The putative Se/S carrier protein-like domain-containing protein from Lactobacillaceae asks a binder to cover a chemically mixed surface. The site spans a helix, several strands and the loops near them, with aliphatic side chains lying among hydroxyls, histidines and arginines. A binder has to shield the greasy parts from water without leaving the polar groups buried and unpaired.

The target sequence, which may be a single domain of the protein, is: MHAEYGLVVFDSTHEAIKTETLAKNNHFHARLIGTPGKIVAGCGLSLRFEMDDTNQLKKLLDNNNVSYKGFYHALRDGIKSSYTVIK

The binder is a nanobody of 124 residues, with the starting sequence: AVQLQASGGGFVQPGGSLRLSCAASGFTFSSSIMGWFRQAPGKEREFVSYIDGRSGNTYYEDSVKGRFTISRDNSKNTVYLQMNSLRAEDTATYYCAAYVFYSGVSAGDVETYWGQGTQVTVSS

Computed backbone of the complex, before any changes:
Amino acid sequence: MHAEYGLVVFDSTHEAIKTETLAKNNHFHARLIGTPGKIVAGCGLSLRFEMDDTNQLKKLLDNNNVSYKGFYHALRDGIKSSYTVIK
Amino acid sequence: AVQLQASGGGFVQPGGSLRLSCAASGFTFSSSIMGWFRQAPGKEREFVSYIDGRSGNTYYEDSVKGRFTISRDNSKNTVYLQMNSLRAEDTATYYCAAYVFYSGVSAGDVETYWGQGTQVTVSS
Repeated sequence: MHAEYGLVVFDSTHEAIKTETLAKNNHFHARLIGTPGKIVAGCGLSLRFEMDDTNQLKKLLDNNNVSYKGFYHALRDGIKSSYTVIK
Repeated sequence: AVQLQASGGGFVQPGGSLRLSCAASGFTFSSSIMGWFRQAPGKEREFVSYIDGRSGNTYYEDSVKGRFTISRDNSKNTVYLQMNSLRAEDTATYYCAAYVFYSGVSAGDVETYWGQGTQVTVSS
């Protein structure tokens, strides 16, 4: 298990783009990535963030009424990746 | 090397028009998402508009909808922002951005690139 990170997935591209801006303005280490094919989402962009920031980021998005589809825990082990819904 | 060169800014009176251009090189332009952002002095950078090269979808922030039009010309690797009915609150530095998709193993790699910006000033 070599990589562990969080993902926020969205129903639309504009929400993904605007959320990256919000997160960076609030000093989260976050960036857009292409939505993994294993995840059903409304658009091709998702926000990668640090797992330790999950609760803080969730509060930020909820306080700003950001529309997102869900939060995921991503694990990368060599060439294999898995995604689990965070609730 | 990826380059984004924004141009077309200037001084205009309220109600006037400007057309911004952003010339791109160093990546596959036709499949990228191209966007415009703006930043007024003392304010956070804000999203204005995007155009998705793969789907053709466009989107506009509510404050500019109906006044601004984004378009792209793949033969010139250039994205445009036509700005009509300009207002004092549109005064800002306008930045173009590119969201470039690269091949990846598990999750698609996306890199974000920024241009240097062009100044738009609408006299009050």

Residues are numbered sequentially along each chain, not by an antibody scheme. All structures and effects here come from comparing computed models of the complex, and none is measured. Each mutant is made from the parent, meaning the best design so far, and is judged against it.

The first mutant combines Y50→S in CDR2 with Y99→F and A107→W in CDR3, and predicted binding is reduced. In the parent, Y50 lies against target helix residues T13, H14 and I17, Y99 covers target I17 and L32, and A107 only grazes the surface near target I33. The mutant cannot be placed with confidence, so its contacts are unknown, and no single substitution can be blamed.

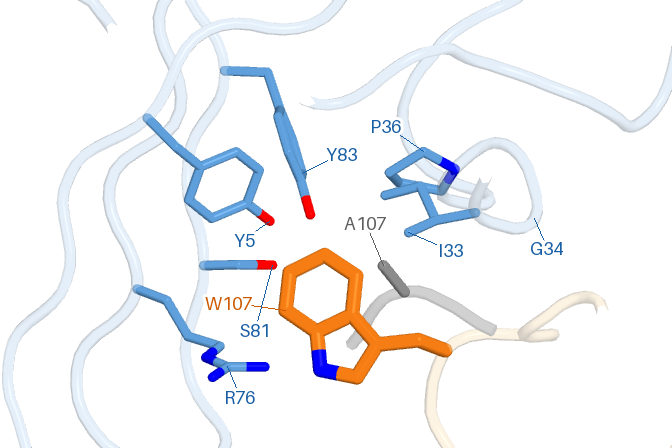
A107→W near target Y5, I33, P36 and Y83, with the old side chain gray, the new one orange and target residues blue. Only one of the repeated predictions is pictured each time, with dashes for its possible hydrogen bonds; the text counts only contacts that most of the models share.

S106→N, in CDR3, leaves predicted binding essentially unchanged. Serine and asparagine both just brush target R76, so exchanging one small polar group for another adds no real contact. The parent keeps its serine.

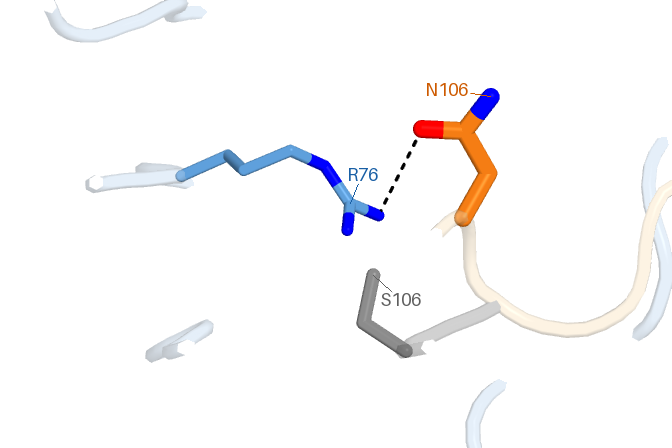
S106→N beside target R76, with the old binder laid onto the new pose.

Y99→V is disfavored by the calculation. The tyrosine rests on target I17 and L32, linking the helix to a strand, whereas the valine mutant has no reliable placement. A short, branched side chain probably cannot span these two residues, although it is hydrophobic too.

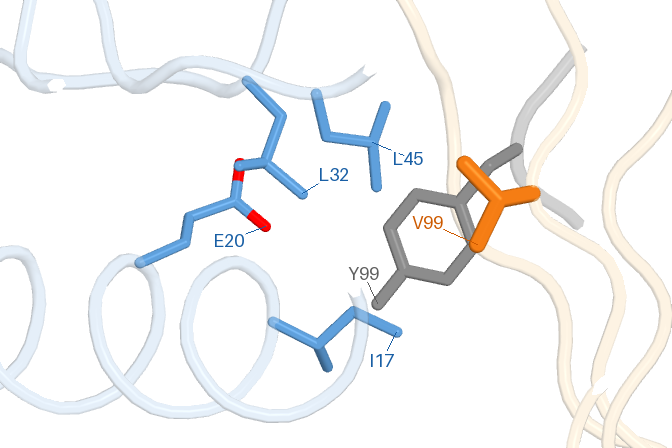
Y99→V with target I17, E20, L32 and L45.

With Y59→T in CDR2, the nanobody is less likely to bind, by the model. Y59 leans on target H14 in the parent, and with threonine the model finds no convincing arrangement of the complex. Threonine keeps a hydroxyl, which suggests that the reach or the flat face of the ring is what goes missing.

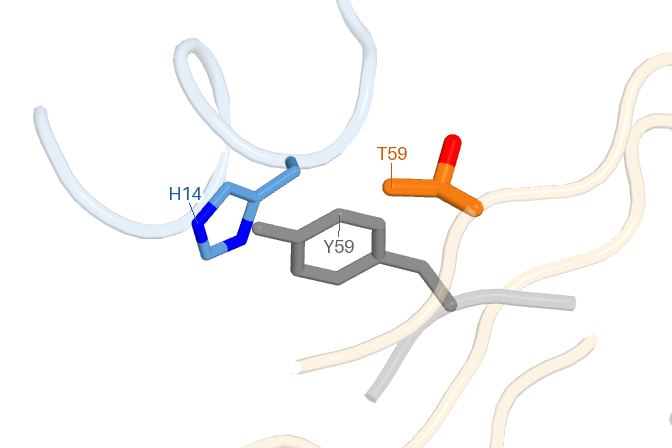
Y59→T next to target H14.

For Y50→E, the predicted effect is neutral. The tyrosine's packing across target T13, H14 and I17 gives way to hydrogen bonds with T13 and the backbone of H14, and the glutamate still touches H14. Elsewhere, binder I33 gains contact with target T13 while binder F37 leaves target I17. Polar bonding at this end of the helix seems able to compensate for the ring, but the substitution is not carried forward.

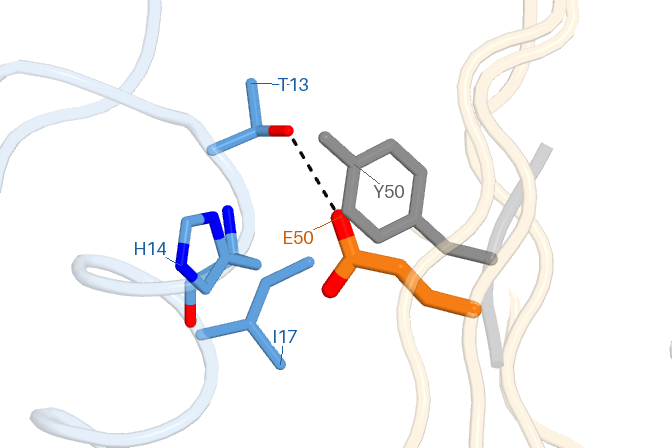
Y50→E against target T13, H14 and I17.

Y99→K reduces predicted binding. As with valine, the model gives no dependable pose to set against the tyrosine's contacts with target I17 and L32. Lysine has length, but it is flexible and charged, so the two results together suggest that this hydrophobic patch prefers a broad, uncharged side chain.

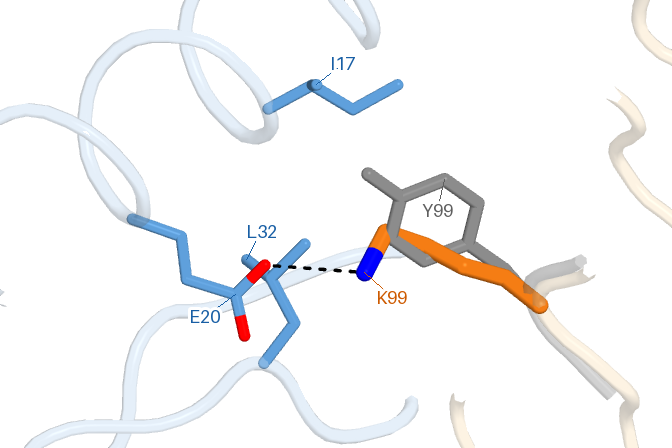
Y99→K with target I17, E20 and L32.

The next mutant changes consecutive CDR3 residues, S106→F, A107→Y and G108→E, and predicted binding is greatly improved. Where serine and alanine hardly reached the target, F106 now lies on target M1, H2, A3 and R76, with a backbone hydrogen bond to R76. Y107 fits against target Y5, R31, I33 and R48 and hydrogen-bonds to both arginines. E108 keeps the main-chain hydrogen bond that glycine made with target G34.

The pose also shifts. Binder I33 picks up target T13, F101 picks up target G34, framework F47 moves from target I17 and K18 to H14, and Y50 leaves target I17. The gain plausibly comes from large rings covering a strand surface that small residues left open, though the substitutions are not separated here. This mutant becomes the parent.

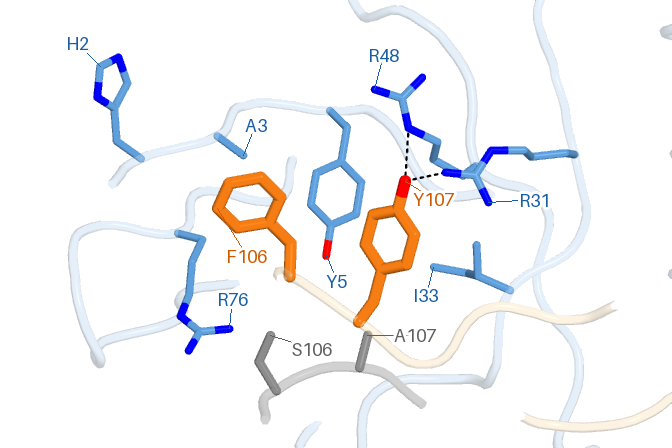
A107→Y and S106→F among target H2, A3, Y5, R31, I33, R48 and R76.

F106→Y makes no appreciable difference to the calculation. The tyrosine stays on target R76 but gives up the packing with M1, H2 and A3 and the backbone hydrogen bond. Since so much can go at so little cost, these contacts may matter less than their extent implies. F106 stays.

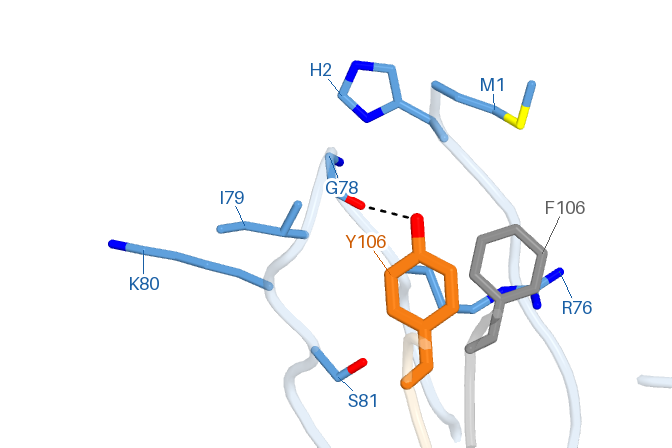
F106→Y with target M1, H2, R76 and the stretch from G78 to S81.

The predicted effect of V110→A, also in CDR3, is negative. Valine sits on target L32, I33 and L45, whereas alanine keeps the first two and falls short of L45. Binder I33 also loses target T13. The missing methyl groups probably leave this aliphatic cluster less completely filled.

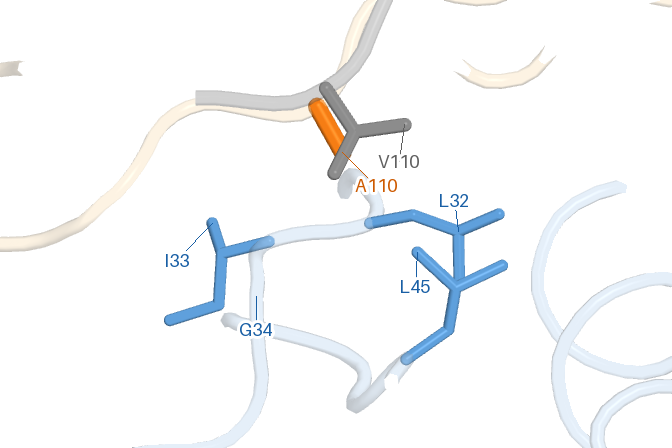
V110→A over target L32, I33, G34 and L45.

Y107→F makes the design less likely to bind, by the model. The ring still meets target Y5, R31, I33 and R48, but the hydrogen bonds to R31 and R48 disappear with the hydroxyl. Binder Y50 regains target I17 without making up the difference. Beside these arginines, a polar group apparently supplies something that a plain phenyl ring cannot.

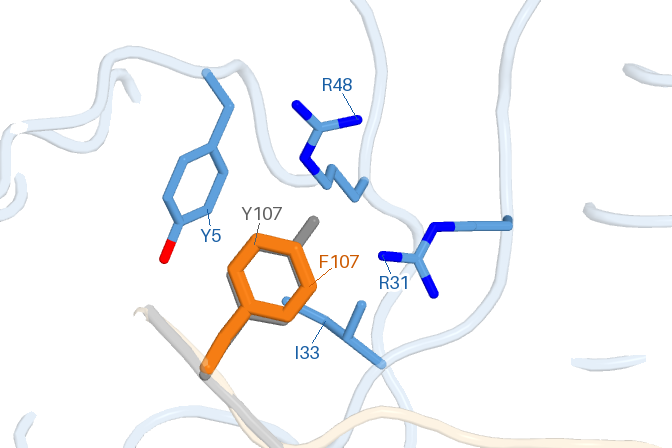
Y107→F among target Y5, R31, I33 and R48.

Together, V105→A, E108→Y and D109→E leave predicted binding about where it was. Binder position 105 loses its contact with target M1, while 108 keeps its main-chain bond to target G34 and 109 its salt bridge to target R31. As the pose shifts, framework E44, F47 and E61 engage the target, E44 by a hydrogen bond to N25 and the others by packing and a salt bridge at K18. Meanwhile binder I33, F101 and F106 lose target T13, G34 and M1, respectively. Gains and losses may cancel, and the parent is retained.

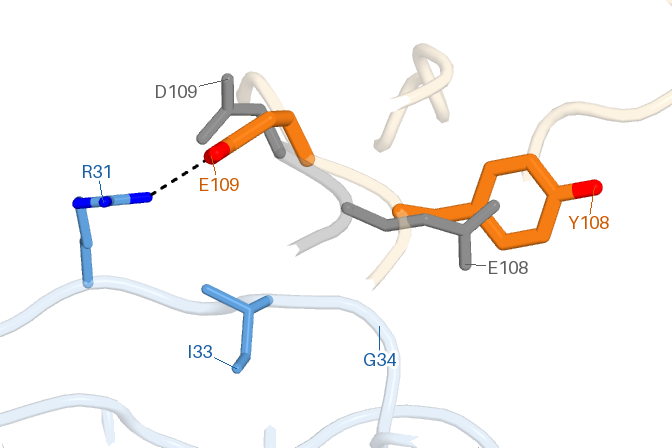
E108→Y and D109→E beside target R31, I33 and G34.

The binder's I33→M, in CDR1, is disfavored by the calculation. Methionine touches target T13 and L45 just as isoleucine does, so the contacts do not explain the result. One possibility is that the stiffer, branched side chain costs less to hold in place.

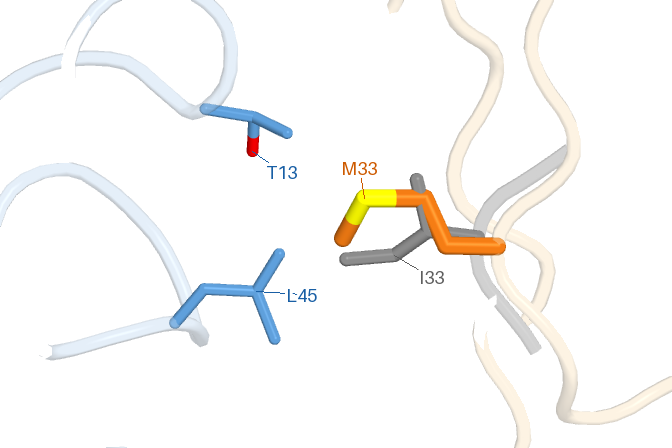
Binder I33→M with target T13 and L45.

Combining N57→F in CDR2 with F101→V and V105→Y in CDR3 sharply reduces predicted binding. Position 57 only skims target G42 with either side chain. F101 covered target G34 and L45, where valine makes no lasting contact, and position 105 trades target M1 for a glancing touch on R76. Binder Y107 also loses its packing and hydrogen bond with target R31. Removal of the F101 ring is a likely contributor, but it is not tested alone.

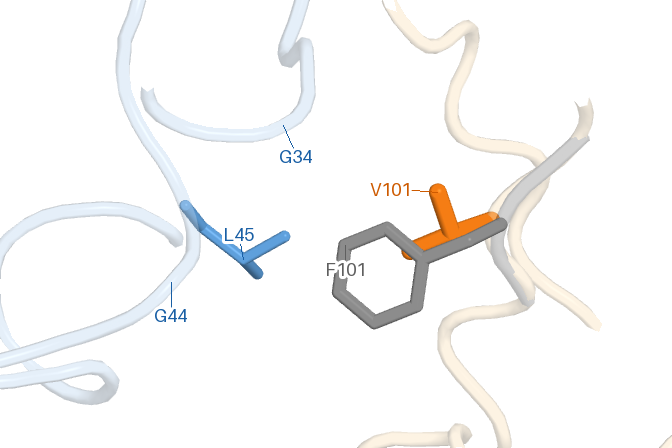
F101→V near target G34, G44 and L45.

Y50→H is favored by the calculation. In the parent, the tyrosine touches target T13 and H14 and hydrogen-bonds to their backbone, whereas histidine concentrates on T13, both packing against it and hydrogen-bonding to it. Binder Y59 gains target T13, binder I33 loses it, and Y99 loses target L32. A compact polar ring may suit this end of the helix and let Y59 settle alongside. Glutamate also bonded to T13, in an earlier parent and without benefit, so that bond alone is probably not the explanation. H50 is carried forward in the new parent.

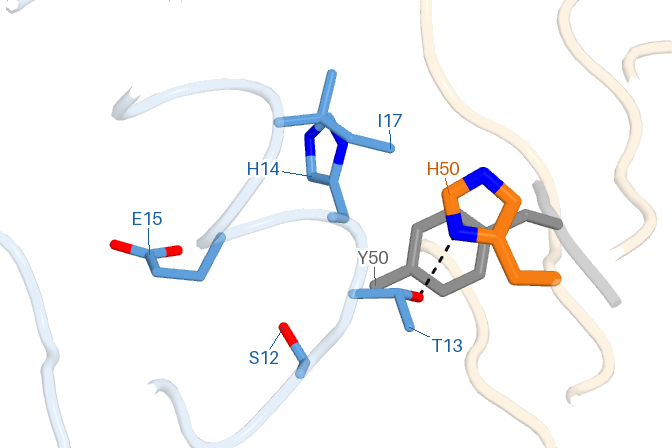
Y50→H against target S12, T13, H14, E15 and I17.

After F106→K, the design is about as likely to bind, by the model. Lysine retains packing with target M1 and A3 and the backbone hydrogen bond to R76, but no longer packs against H2 or R76. Its methylene chain may stand in for part of the ring, and a main-chain bond needs no particular side chain. The parent keeps F106.

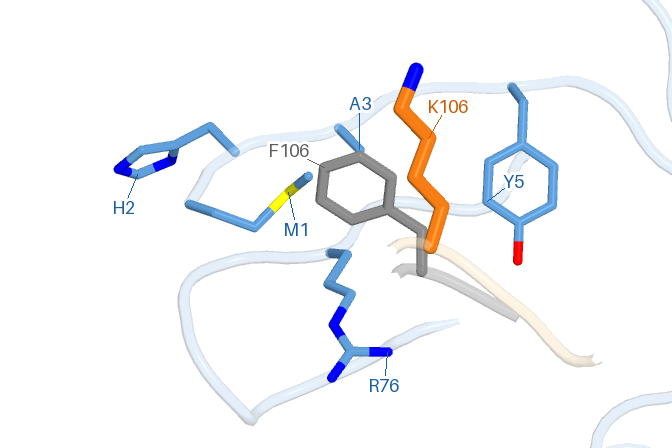
F106→K with target M1, H2, A3, Y5 and R76.

Y107→W has a neutral predicted effect. In this parent the tyrosine lies on target Y5, I33 and R48 and hydrogen-bonds to R48. Tryptophan keeps the packing and loses that bond, while binder F106 gains a backbone hydrogen bond to target Y5. The larger ring or the new bond may offset the missing hydroxyl in a way that phenylalanine did not. Y107 is retained.

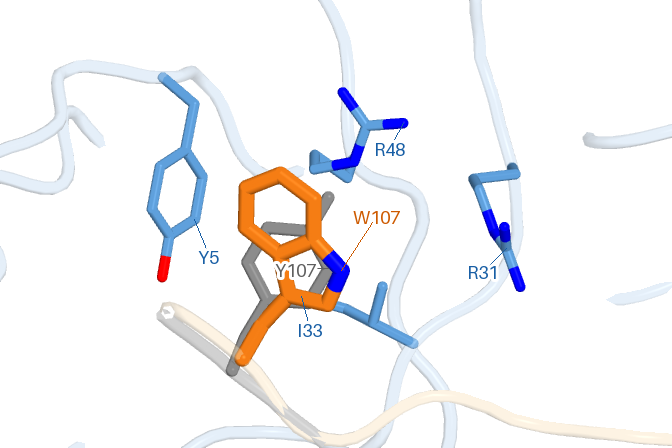
Y107→W among target Y5, R31, I33 and R48.

A mutant carrying H50→Y, V105→L and D109→E shows reduced predicted binding. Tyrosine spreads over target T13, H14 and I17 without histidine's hydrogen bond to T13, leucine fails to hold target M1, and E109 preserves the salt bridge to target R31. The pose moves, bringing binder F47 and E61 onto target K18, sliding Y59 from target S12 and T13 to H14, and taking F101 off target G34. The result agrees with a preference for histidine at 50, although the other substitutions may share in it.

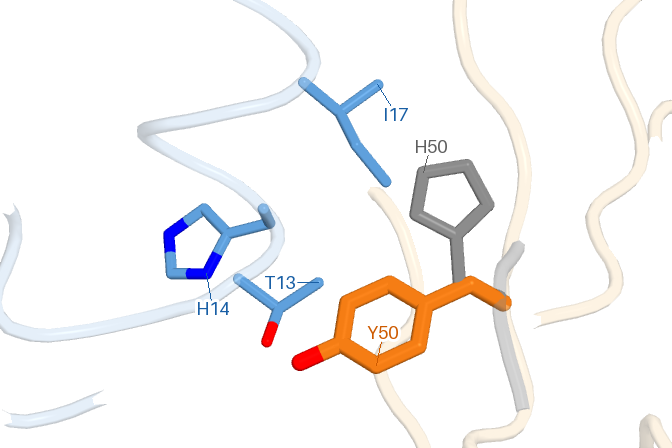
H50→Y at target T13, H14 and I17, with the old binder laid onto the new pose.

On its own, D109→E leaves predicted binding unchanged. Either carboxylate pairs with target R31, and binder I33 regains target T13. The long arginine side chain can presumably adjust to the extra methylene, which makes this substitution an unlikely cause of the preceding loss. D109 stays in the parent.

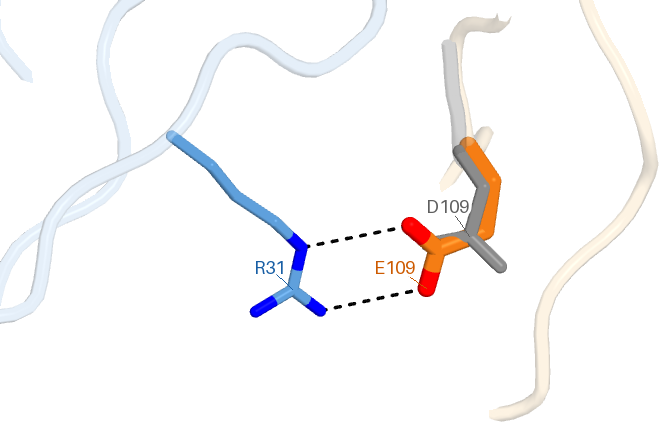
D109→E facing target R31.

When the binder takes I33→L, Y59→L and F101→P, one in each CDR, the predicted effect is strongly negative. In the parent, binder I33 meets target L45, Y59 meets target S12 and T13, and F101 meets target G34 and L45. No trustworthy pose emerges for the mutant. It removes two rings, alters two partners of L45 and may constrain CDR3 with a proline, but these effects cannot be told apart.

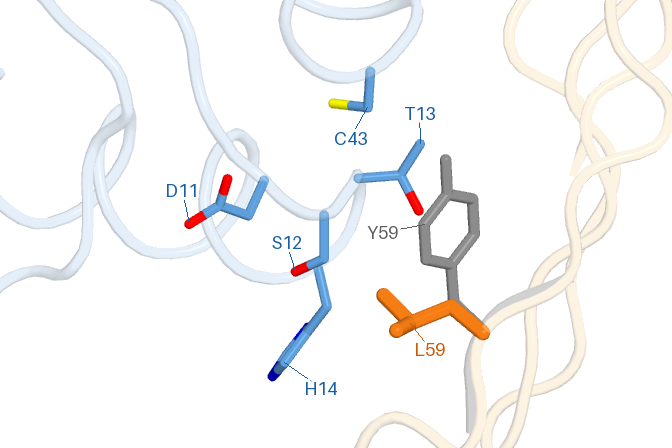
Y59→L near target D11, S12, T13, H14 and C43, with the mutant laid onto the parent's pose.

The best design overall carries Y50→H, S106→F, A107→Y and G108→E. Its predicted binding is far better than that of the starting design, and its interface is modelled with confidence. Its sequence is: AVQLQASGGGFVQPGGSLRLSCAASGFTFSSSIMGWFRQAPGKEREFVSHIDGRSGNTYYEDSVKGRFTISRDNSKNTVYLQMNSLRAEDTATYYCAAYVFYSGVFYEDVETYWGQGTQVTVSS

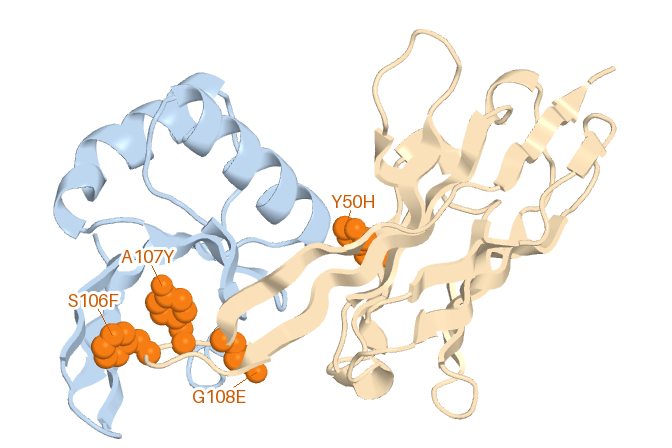
The whole final complex, with the target pale blue, the binder pale orange and the side chains that differ from the start as orange spheres.

The predictions favor a binder whose CDR3 covers the target's strands while CDR2 holds the end of the helix. At binder position 107 they favor a large aromatic with a polar group, tyrosine or tryptophan, against target Y5, I33 and R48. The hydrophobic center is best served by Y99 on target I17, V110 on target L32, I33 and L45, and binder I33 on L45. F101 probably belongs with them, though it is changed only in combination. Near target S12 and T13, the favored pair is histidine at 50 and tyrosine at 59.

The models allow more freedom elsewhere in the binder. Position 106 accepts phenylalanine, tyrosine or lysine, position 108 bonds to target G34 through its main chain with each side chain tried, and position 109 pairs with target R31 using either acid. The substitutions to avoid, by these predictions, are valine or lysine at 99, threonine at 59, alanine at 110, methionine at 33 and phenylalanine at 107, along with combinations that remove the ring at 101.